# Side-chain replacements in a minibinder against Stage V sporulation protein G

The target is Stage V sporulation protein G from Lachnospiraceae.

Target sequence: MKENNAMNTDNTGSMDIKVTVTPMQNQEGCLKANASFILNGAFKVTGIRIGISQKGNVFVSMPDYKTGRLDDAGKDIYQDIAYPVTRQFRQELYDAVVKEFNSVVEWEEKKI

Starting binder sequence: SIDEIAFIFEEYNIKTKEDLKDLEKDYEKLGFPGMKDRAKEWLNNFKEVRKELVKKYGDEFKLN

Backbone model:
């Protein structure tokens, strides 16, 4: 069997990502929404935060926690709880979150 | 991780130390302390970060 093996082909990039965005009640600050996603209908991640910088860039923060340790400056150290480990999936997740965020914002603006 | 750095540098068009300083300030204003601290670490180690980006992802990350 000289089969060119499809196993040599990376089977990434086909994950199903279902995003839910919940806008903040207070829209006066830079932080605009919370988000969650369900991966392949089977695994949920919550605690994603979405903000907009003064330049208009959309920032997406993965859930983290305060470790209780301090850095050299005496500030608390934080660590991500869940995050993409590949550049490709990080882009896919970011794009999915931003797409849903924009959809929710557009809907809210038309809800007069 | 270097994959996170590659994504962030591309998405936010980070090419110089000044861009990283701006990124750190953006994370601070947003209230993302973990990301702020990572951006500061990348700024402080910019030459090594760039070297690792070029090593893994090639010339797209050759920055001055």
């Amino acid at each position: 069997m000289k089969e060119n093996n499809a196993m040599n082909t990376d089977n990434t990039g086909s994950m199903d990502i279902k995003v839910t965005v919940t806008p903040m009640q207070n829209q006066e600050g830079c932080l605009k929404a919370n988000a969650s996603f369900i991966l392949n209908g089977a695994f949920k991640v919550t605690g994603i935060r979405i903000g907009i910088s003064q330049k208009g860039n959309v920032f997406v923060s993965m859930p983290d926690y305060k470790t209780g340790r301090l850095d050299d400056a005496g500030k608390d150290i934080y660590q991500d709880i869940a995050y993409p480990v590949t550049r490709q999936f990080r882009q896919e997740l970011y794009d999915a979150v931003v797409k849903e965020f924009n959809s929710v914002v557009e809907w809210e603006e038309k809800k007069i | 991780s270097i994959d996170e750095i590659a994504f962030i540098f591309e998405e936010y068009n980070i090419k110089t130390k000044e861009d990283l300083k701006d990124l750190e300030k953006d994370y601070e204003k947003l209230g993302f302390p973990g990301m702020k601290d990572r951006a500061k670490e990348w700024l402080n180690n910019f030459k090594e970060v760039r070297k690792e980006l070029v090593k893994k992802y090639g010339d797209e990350f050759k920055l001055n």

All structures and outcomes described here are computed predictions, not experimental measurements.

1. F32N/Y57Q is predicted to weaken binding greatly relative to the starting design, which remains the reference (the best design so far). Binder Phe32, in a loop, lies against target Leu31, Arg49, Phe59 and Ser61, while Tyr57 in binder helix 3 rests on target Arg87. With smaller amides replacing both rings, the binder cannot be placed reliably, plausibly because too much nonpolar contact is lost.

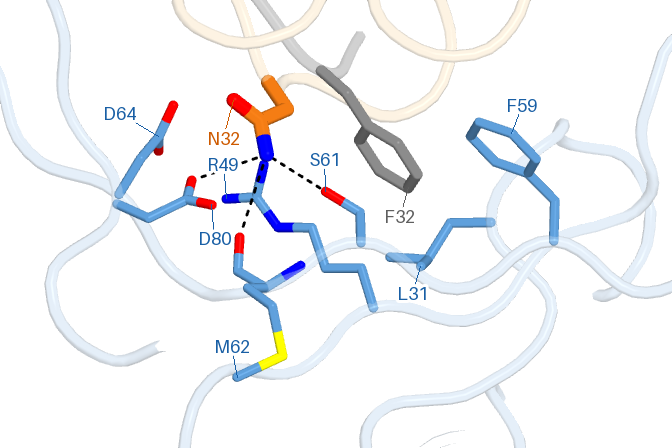
F32N is shown with the old side chain in gray, the new one in orange and target residues, including Leu31, Arg49, Phe59 and Ser61, in blue. Each close-up shows one of several predicted models, with close polar atoms joined by dashes; a bond that most other predictions lack is treated as absent in the text.

2. D3E/G34A is predicted to strengthen binding. In binder helix 1, the longer Glu3 reaches target Thr86 as well as Arg87. In helix 3, Gly34 only grazes target Asp64 and Tyr78, whereas alanine sits against both and Gln79. Binder Met35 also gains target Ser61, although binder Glu4 loses its salt bridge to target Arg90. Fuller packing at either site may explain the gain, and this variant becomes the reference.

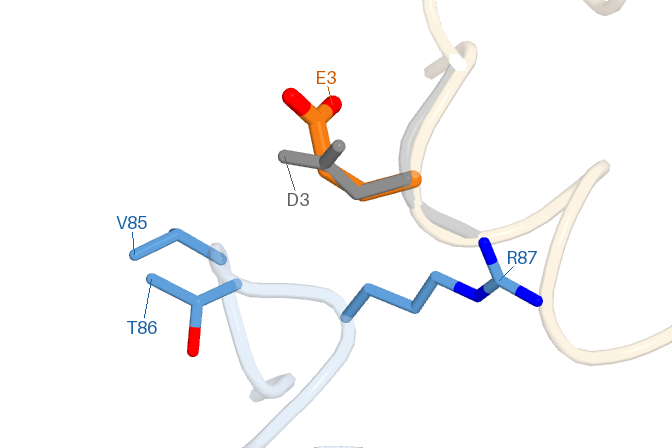
D3E is shown beside target Val85, Thr86 and Arg87.

3. E11S/D26Y is computed to be strongly unfavorable. Binder Glu11 hydrogen-bonds to target Gln91 and touches Tyr94, while Asp26 in binder helix 2 meets target Ser53 and Phe59. The variant has no dependable bound structure. Serine may be too short for the first site, or tyrosine too bulky for the second.

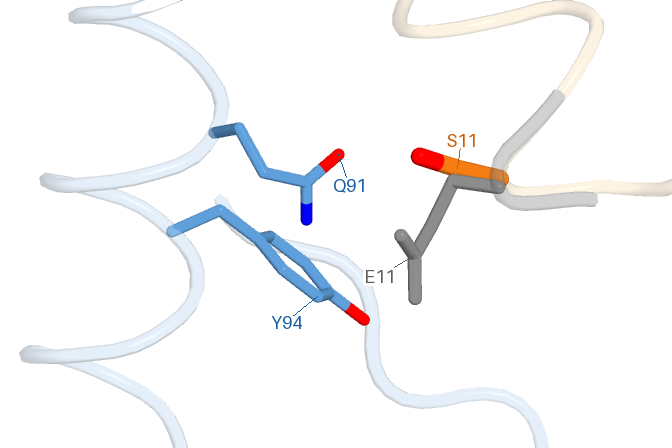
E11S is shown near target Gln91 and Tyr94, with the variant superimposed on the reference.

4. With L23V/P33S, predicted affinity is higher, and both replacements are carried forward. Binder Val23 in helix 2 still touches target Phe59, and Ser33 in helix 3 still touches target Tyr78, so the local contacts do not explain the gain. Farther away, binder Glu3 acquires a hydrogen bond to the backbone of target Arg87, while binder Glu11 comes near the similarly charged target Asp95.

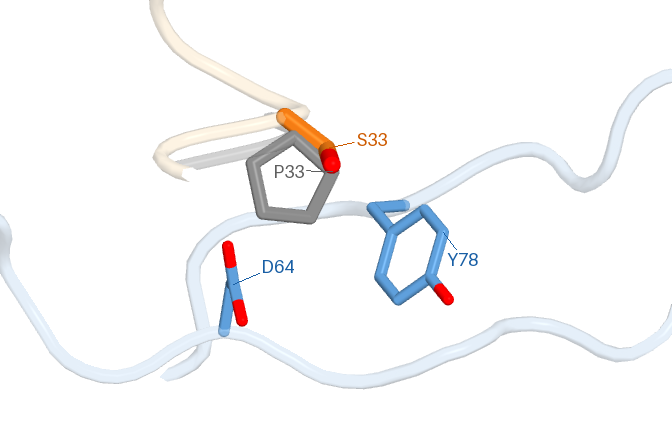
P33S is shown with target Asp64 and Tyr78.

5. G31N/F32R is predicted to impair binding severely. In the reference loop, the backbone of Gly31 hydrogen-bonds to target Arg49, which binder Phe32 also contacts. No convincing complex emerges for the variant. Arginine would bring a positive charge beside target Arg49, and asparagine may disturb a turn that suits glycine; either could be responsible.

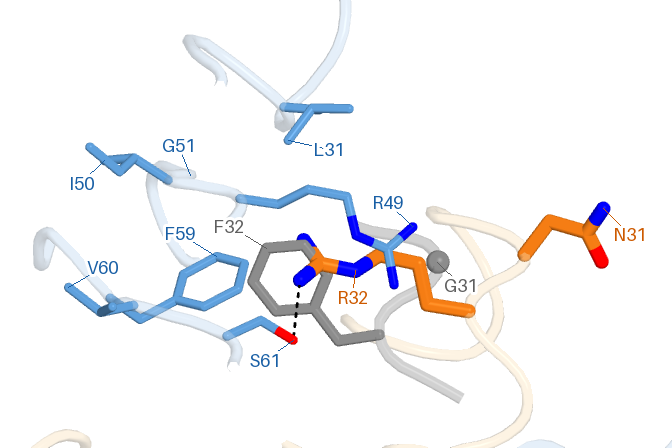
G31N/F32R is shown among target residues including Leu31, Arg49, Phe59 and Ser61.

6. For E3W/D26N, predicted affinity is much lower, and the binder's placement becomes uncertain. Tryptophan puts a large ring where binder Glu3 fits against target Thr86 and bonds to the Arg87 backbone. Asparagine keeps the size of binder Asp26, next to target Ser53 and Phe59, but removes its charge. The two effects cannot be separated.

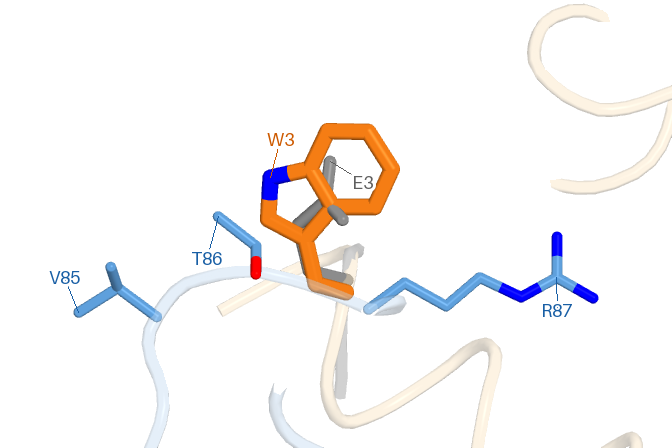
E3W is shown near target Val85, Thr86 and Arg87, with the variant overlaid on the reference.

7. E3D/E11D is predicted to weaken binding sharply, leaving no well-defined complex. Both binder side chains keep their charge but lose a methylene, which may put the backbone of target Arg87 and target Gln91 beyond their respective hydrogen-bonding reach. The starting design docks with Asp3, so suspicion falls more on Asp11 or on the combination.

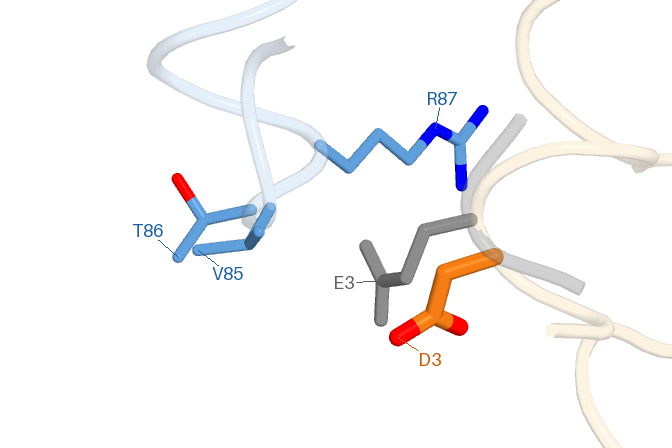
E3D is shown alongside target Val85, Thr86 and Arg87.

8. F32I/A34G is computed to be highly unfavorable, with no trustworthy bound arrangement. Isoleucine keeps binder position 32 hydrophobic, but its branched shape may fit poorly where a flat ring meets target Arg49 and Phe59. Glycine at binder position 34 also withdraws the methyl group that touches target Asp64 and Tyr78.

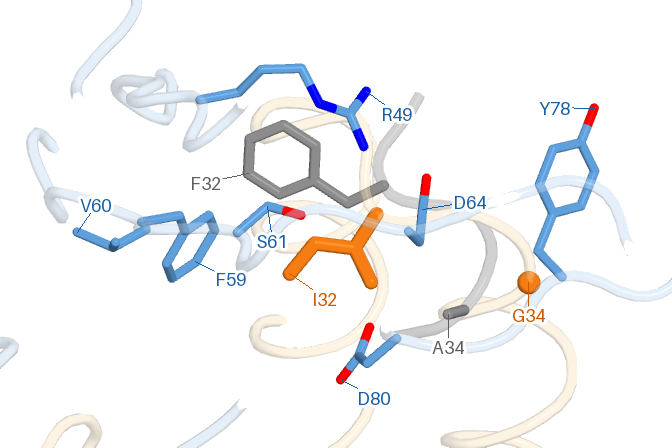
F32I/A34G is superimposed on the reference, near target residues including Arg49, Phe59, Asp64 and Tyr78.

9. Y12I/Y27F is predicted to impair binding. Ile12 in binder helix 1 retains contact with target Asn57 and Phe59 but lacks the tyrosine's hydrogen bond to the backbone of target Val58. Phe27 in helix 2 still meets target Phe59. Binder Glu3 and Glu11 also lose their hydrogen bonds, and these losses apparently outweigh new contacts made by binder Leu30, Phe32 and Ala34.

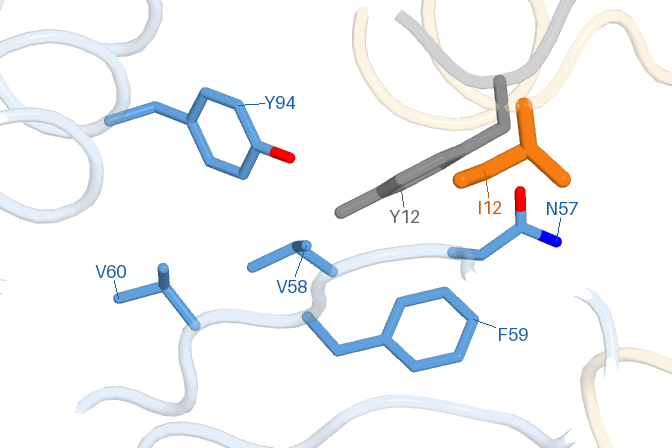
Y12I is shown with target Asn57, Val58, Phe59, Val60 and Tyr94.

10. Predicted affinity is far lower with F7W/A34K. Trp7 in binder helix 1 keeps the phenylalanine's contacts with target Arg90, Gln91 and Tyr94, adding Arg87 and a hydrogen bond to Gln91. Binder Lys34 trades contact with target Asp64 for a salt bridge to Asp80. However, binder Ala6 and Met35 lose target Arg87 and Ser61, respectively, suggesting that the added bulk displaces neighboring parts of the interface.

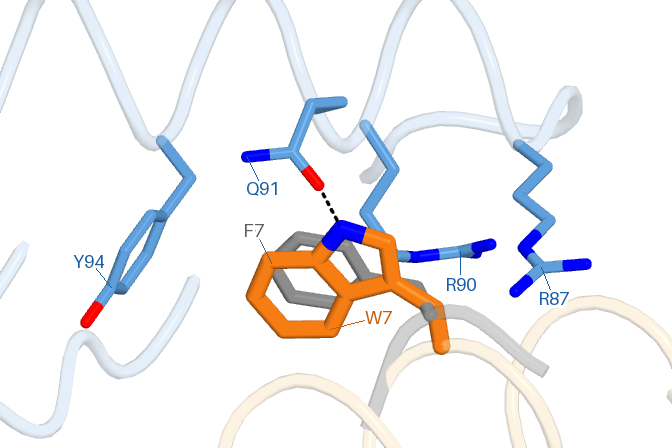
F7W is shown among target Arg87, Arg90, Gln91 and Tyr94.

11. D26N/G31E is predicted to weaken binding greatly, and no reliable docking results. Glutamate may strain the binder loop where Gly31 bonds to target Arg49. Binder Asn26, at the site facing target Ser53 and Phe59, also appears in variant 6, but with a second replacement each time its own cost is unknown.

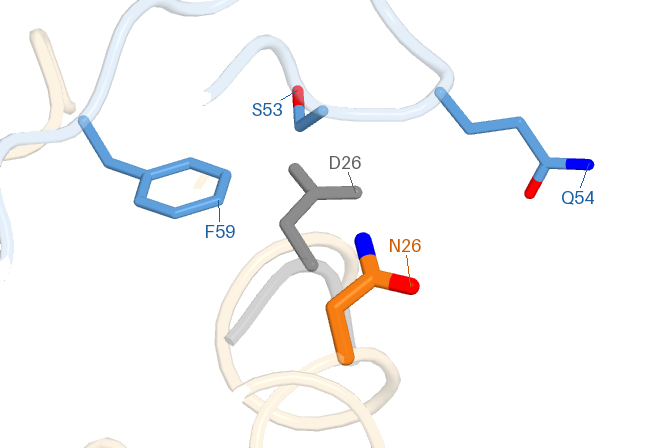
D26N is shown beside target Ser53, Gln54 and Phe59.

12. Y12I/R38A is computed to be very unfavorable. It removes both the Tyr12 hydroxyl that bonds to target Val58 and the charge in binder helix 3 that pairs with target Asp80. Ile12 still allows a defined complex in variant 9, but none is found here, which suggests that Ala38 adds to the damage.

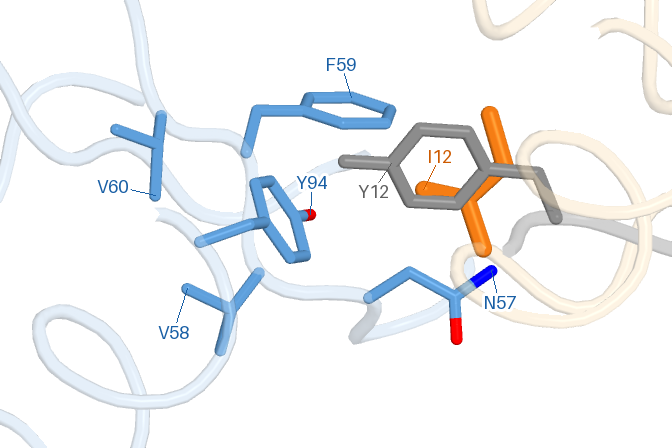
Y12I is shown near target residues including Asn57, Val58 and Phe59.

13. With D26A/Y57E, predicted affinity is lower. Binder Ala26 keeps target Phe59 but no longer reaches Ser53. Binder Glu57 exchanges the tyrosine's packing against target Arg87 for a salt bridge, while binder Glu3 loses its bond to that arginine's backbone. The new ion pair, even with added contacts from binder Phe32 and Ala34, seems insufficient compensation.

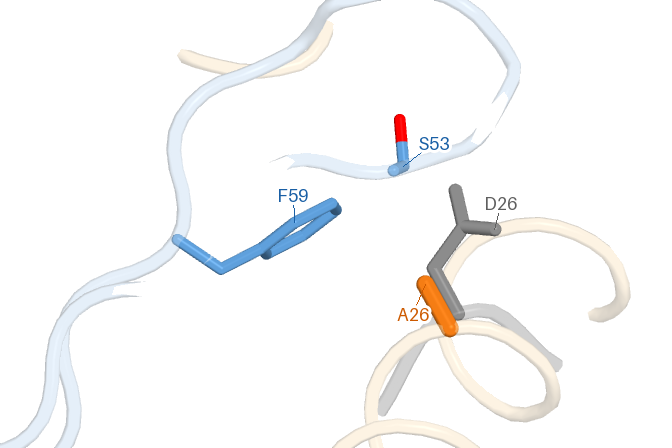
D26A is shown with target Ser53 and Phe59.

14. E4I/E60Q is predicted to impair binding heavily. In the reference, Glu4 of helix 1 lies against target Arg90, and Glu60 in the terminal loop forms a salt bridge with target Arg87. The variant finds no settled position, perhaps because it removes two negative charges facing a positive patch.

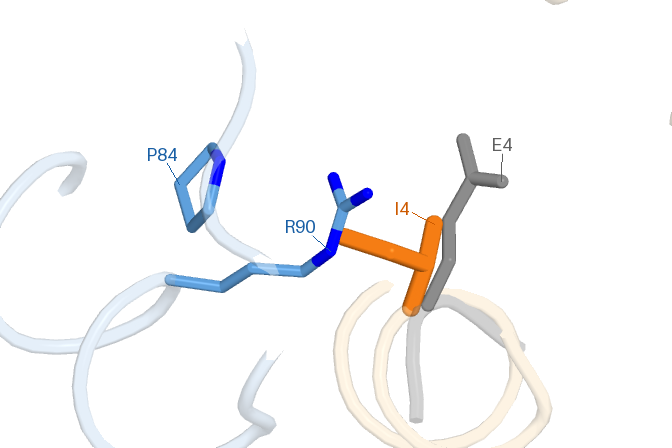
E4I is shown near target Pro84 and Arg90, with the variant overlaid on the reference.

15. E10S/E11Q is computed to be favorable and becomes the reference. In binder helix 1, Gln11 preserves the hydrogen bond to target Gln91 and the contact with Tyr94, without placing a negative charge near target Asp95. Binder Ser10 gives up a salt bridge and only brushes target Arg87, while binder Leu30 gains target Leu31. Relief of repulsion is a plausible explanation, although neither replacement is tested alone.

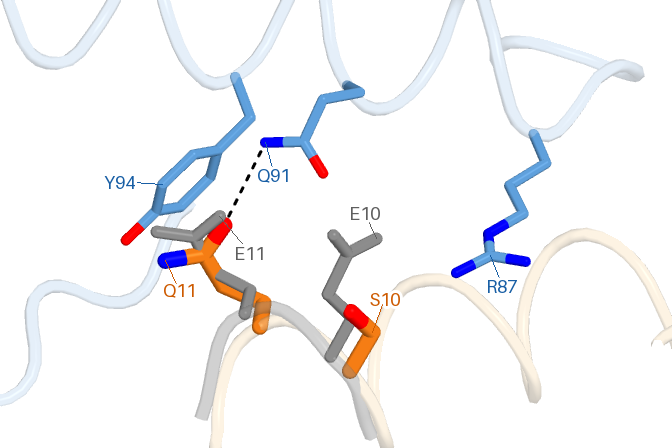
E10S/E11Q is shown with target Arg87, Gln91 and Tyr94.

16. Y12V/M35V is predicted to weaken binding severely, and the bound geometry is unresolved. Valine cannot reproduce the hydrogen bond from binder Tyr12 to target Val58, and at binder position 35 it may fall short of target Ser61. Both sites are also helical, a setting that generally suits β-branched residues poorly.

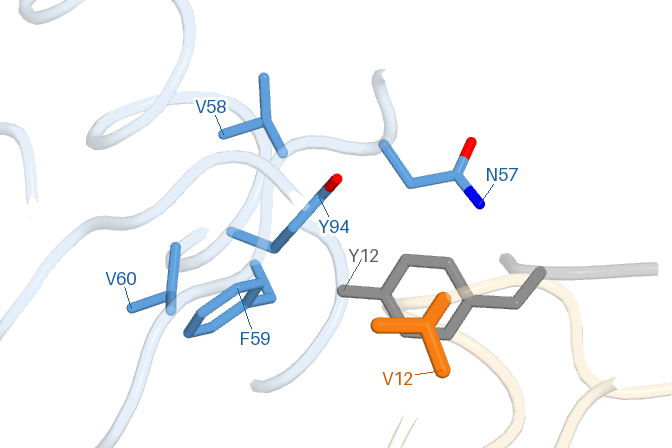
Y12V is shown beside target Asn57, Val58, Phe59, Val60 and Tyr94.

17. Q11V/R38N is computed to be unfavorable. Binder Val11 still touches target Tyr94 but cannot hydrogen-bond to Gln91, and binder Asn38 makes no lasting contact in place of the salt bridge to target Asp80. Binder Leu30 also loses target Leu31. The missing polar interactions probably matter more than a new backbone hydrogen bond from binder Ala34 to target Asp64.

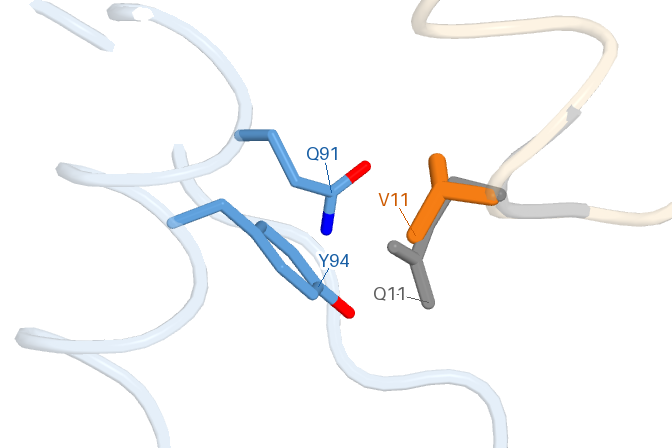
Q11V is shown next to target Gln91 and Tyr94.

18. For D26L/F32L, predicted affinity is much lower, with no credible placement on the target. Both binder positions border target Phe59 in the reference. Leucine may suit the polar target Ser53 less well than Asp26 does, and it may fill the broad site of binder Phe32 incompletely.

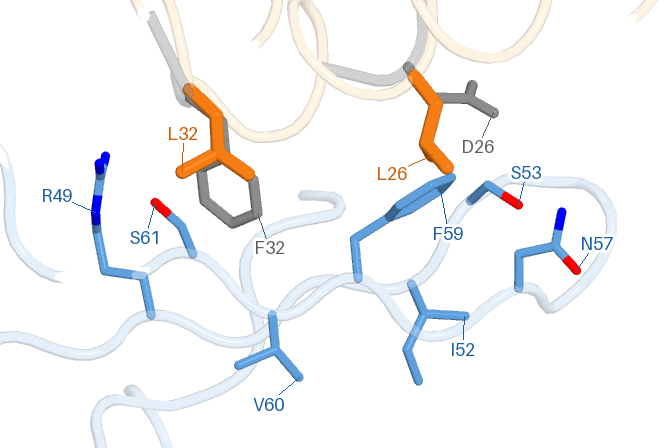
D26L/F32L is superimposed on the reference, among target residues including Arg49, Ser53, Phe59 and Ser61.

19. L30T/A34Y is predicted to impair binding greatly and gives no clear bound structure. Leu30 in binder helix 2 covers a largely nonpolar patch of target Cys30, Leu31, Gly51 and Phe59, for which threonine is probably too small and polar. Tyrosine may also crowd the space that binder Ala34 occupies beside target Asp64, Tyr78 and Gln79.

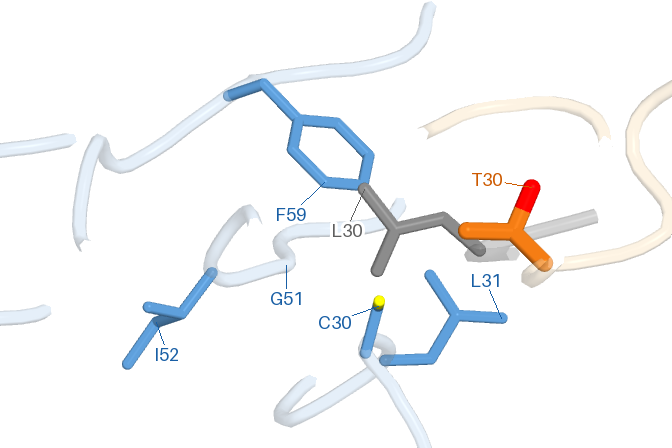
L30T is shown with target Cys30, Leu31, Gly51, Ile52 and Phe59.

The best design overall is variant 15, which carries D3E/E10S/E11Q/L23V/P33S/G34A. Its predicted affinity is far higher than that of the starting design, and its interface is modelled with confidence.

Final binder sequence: SIEEIAFIFSQYNIKTKEDLKDVEKDYEKLGFSAMKDRAKEWLNNFKEVRKELVKKYGDEFKLN

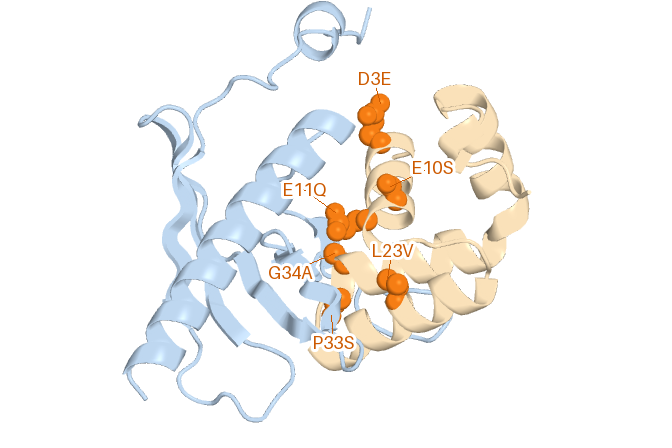
The whole final complex is shown with the target in pale blue, the binder in pale orange and the side chains that differ from the start as orange spheres.

For this target, the predictions favor a binder that surrounds target Phe59 with aromatic and aliphatic side chains: Tyr12, Val23, Tyr27, Leu30 and Phe32. Polar contacts border this cluster, with binder Tyr12 bonding to the target Val58 backbone, binder Gly31 bonding to target Arg49 and binder Asp26 meeting target Ser53. Nearby, they favor a small alanine at binder position 34 against target Asp64 and Tyr78, and arginine at position 38 opposite target Asp80.

Along the target helix from Arg87 to Tyr94, the favored binder has phenylalanine at position 7, glutamates at 3, 4 and 60 facing the arginines, and tyrosine at 57. Binder position 11 appears best served by a long, neutral hydrogen-bonding residue such as glutamine, while the salt bridge from position 10 can be given up alongside that change.

The predictions argue against replacing binder Tyr12, Asp26, Gly31, Phe32 or Arg38, shortening position 11, or adding bulk at positions 3, 7 and 34, even where it creates new contacts. Because every variant carries two replacements, these preferences for single positions remain inferences.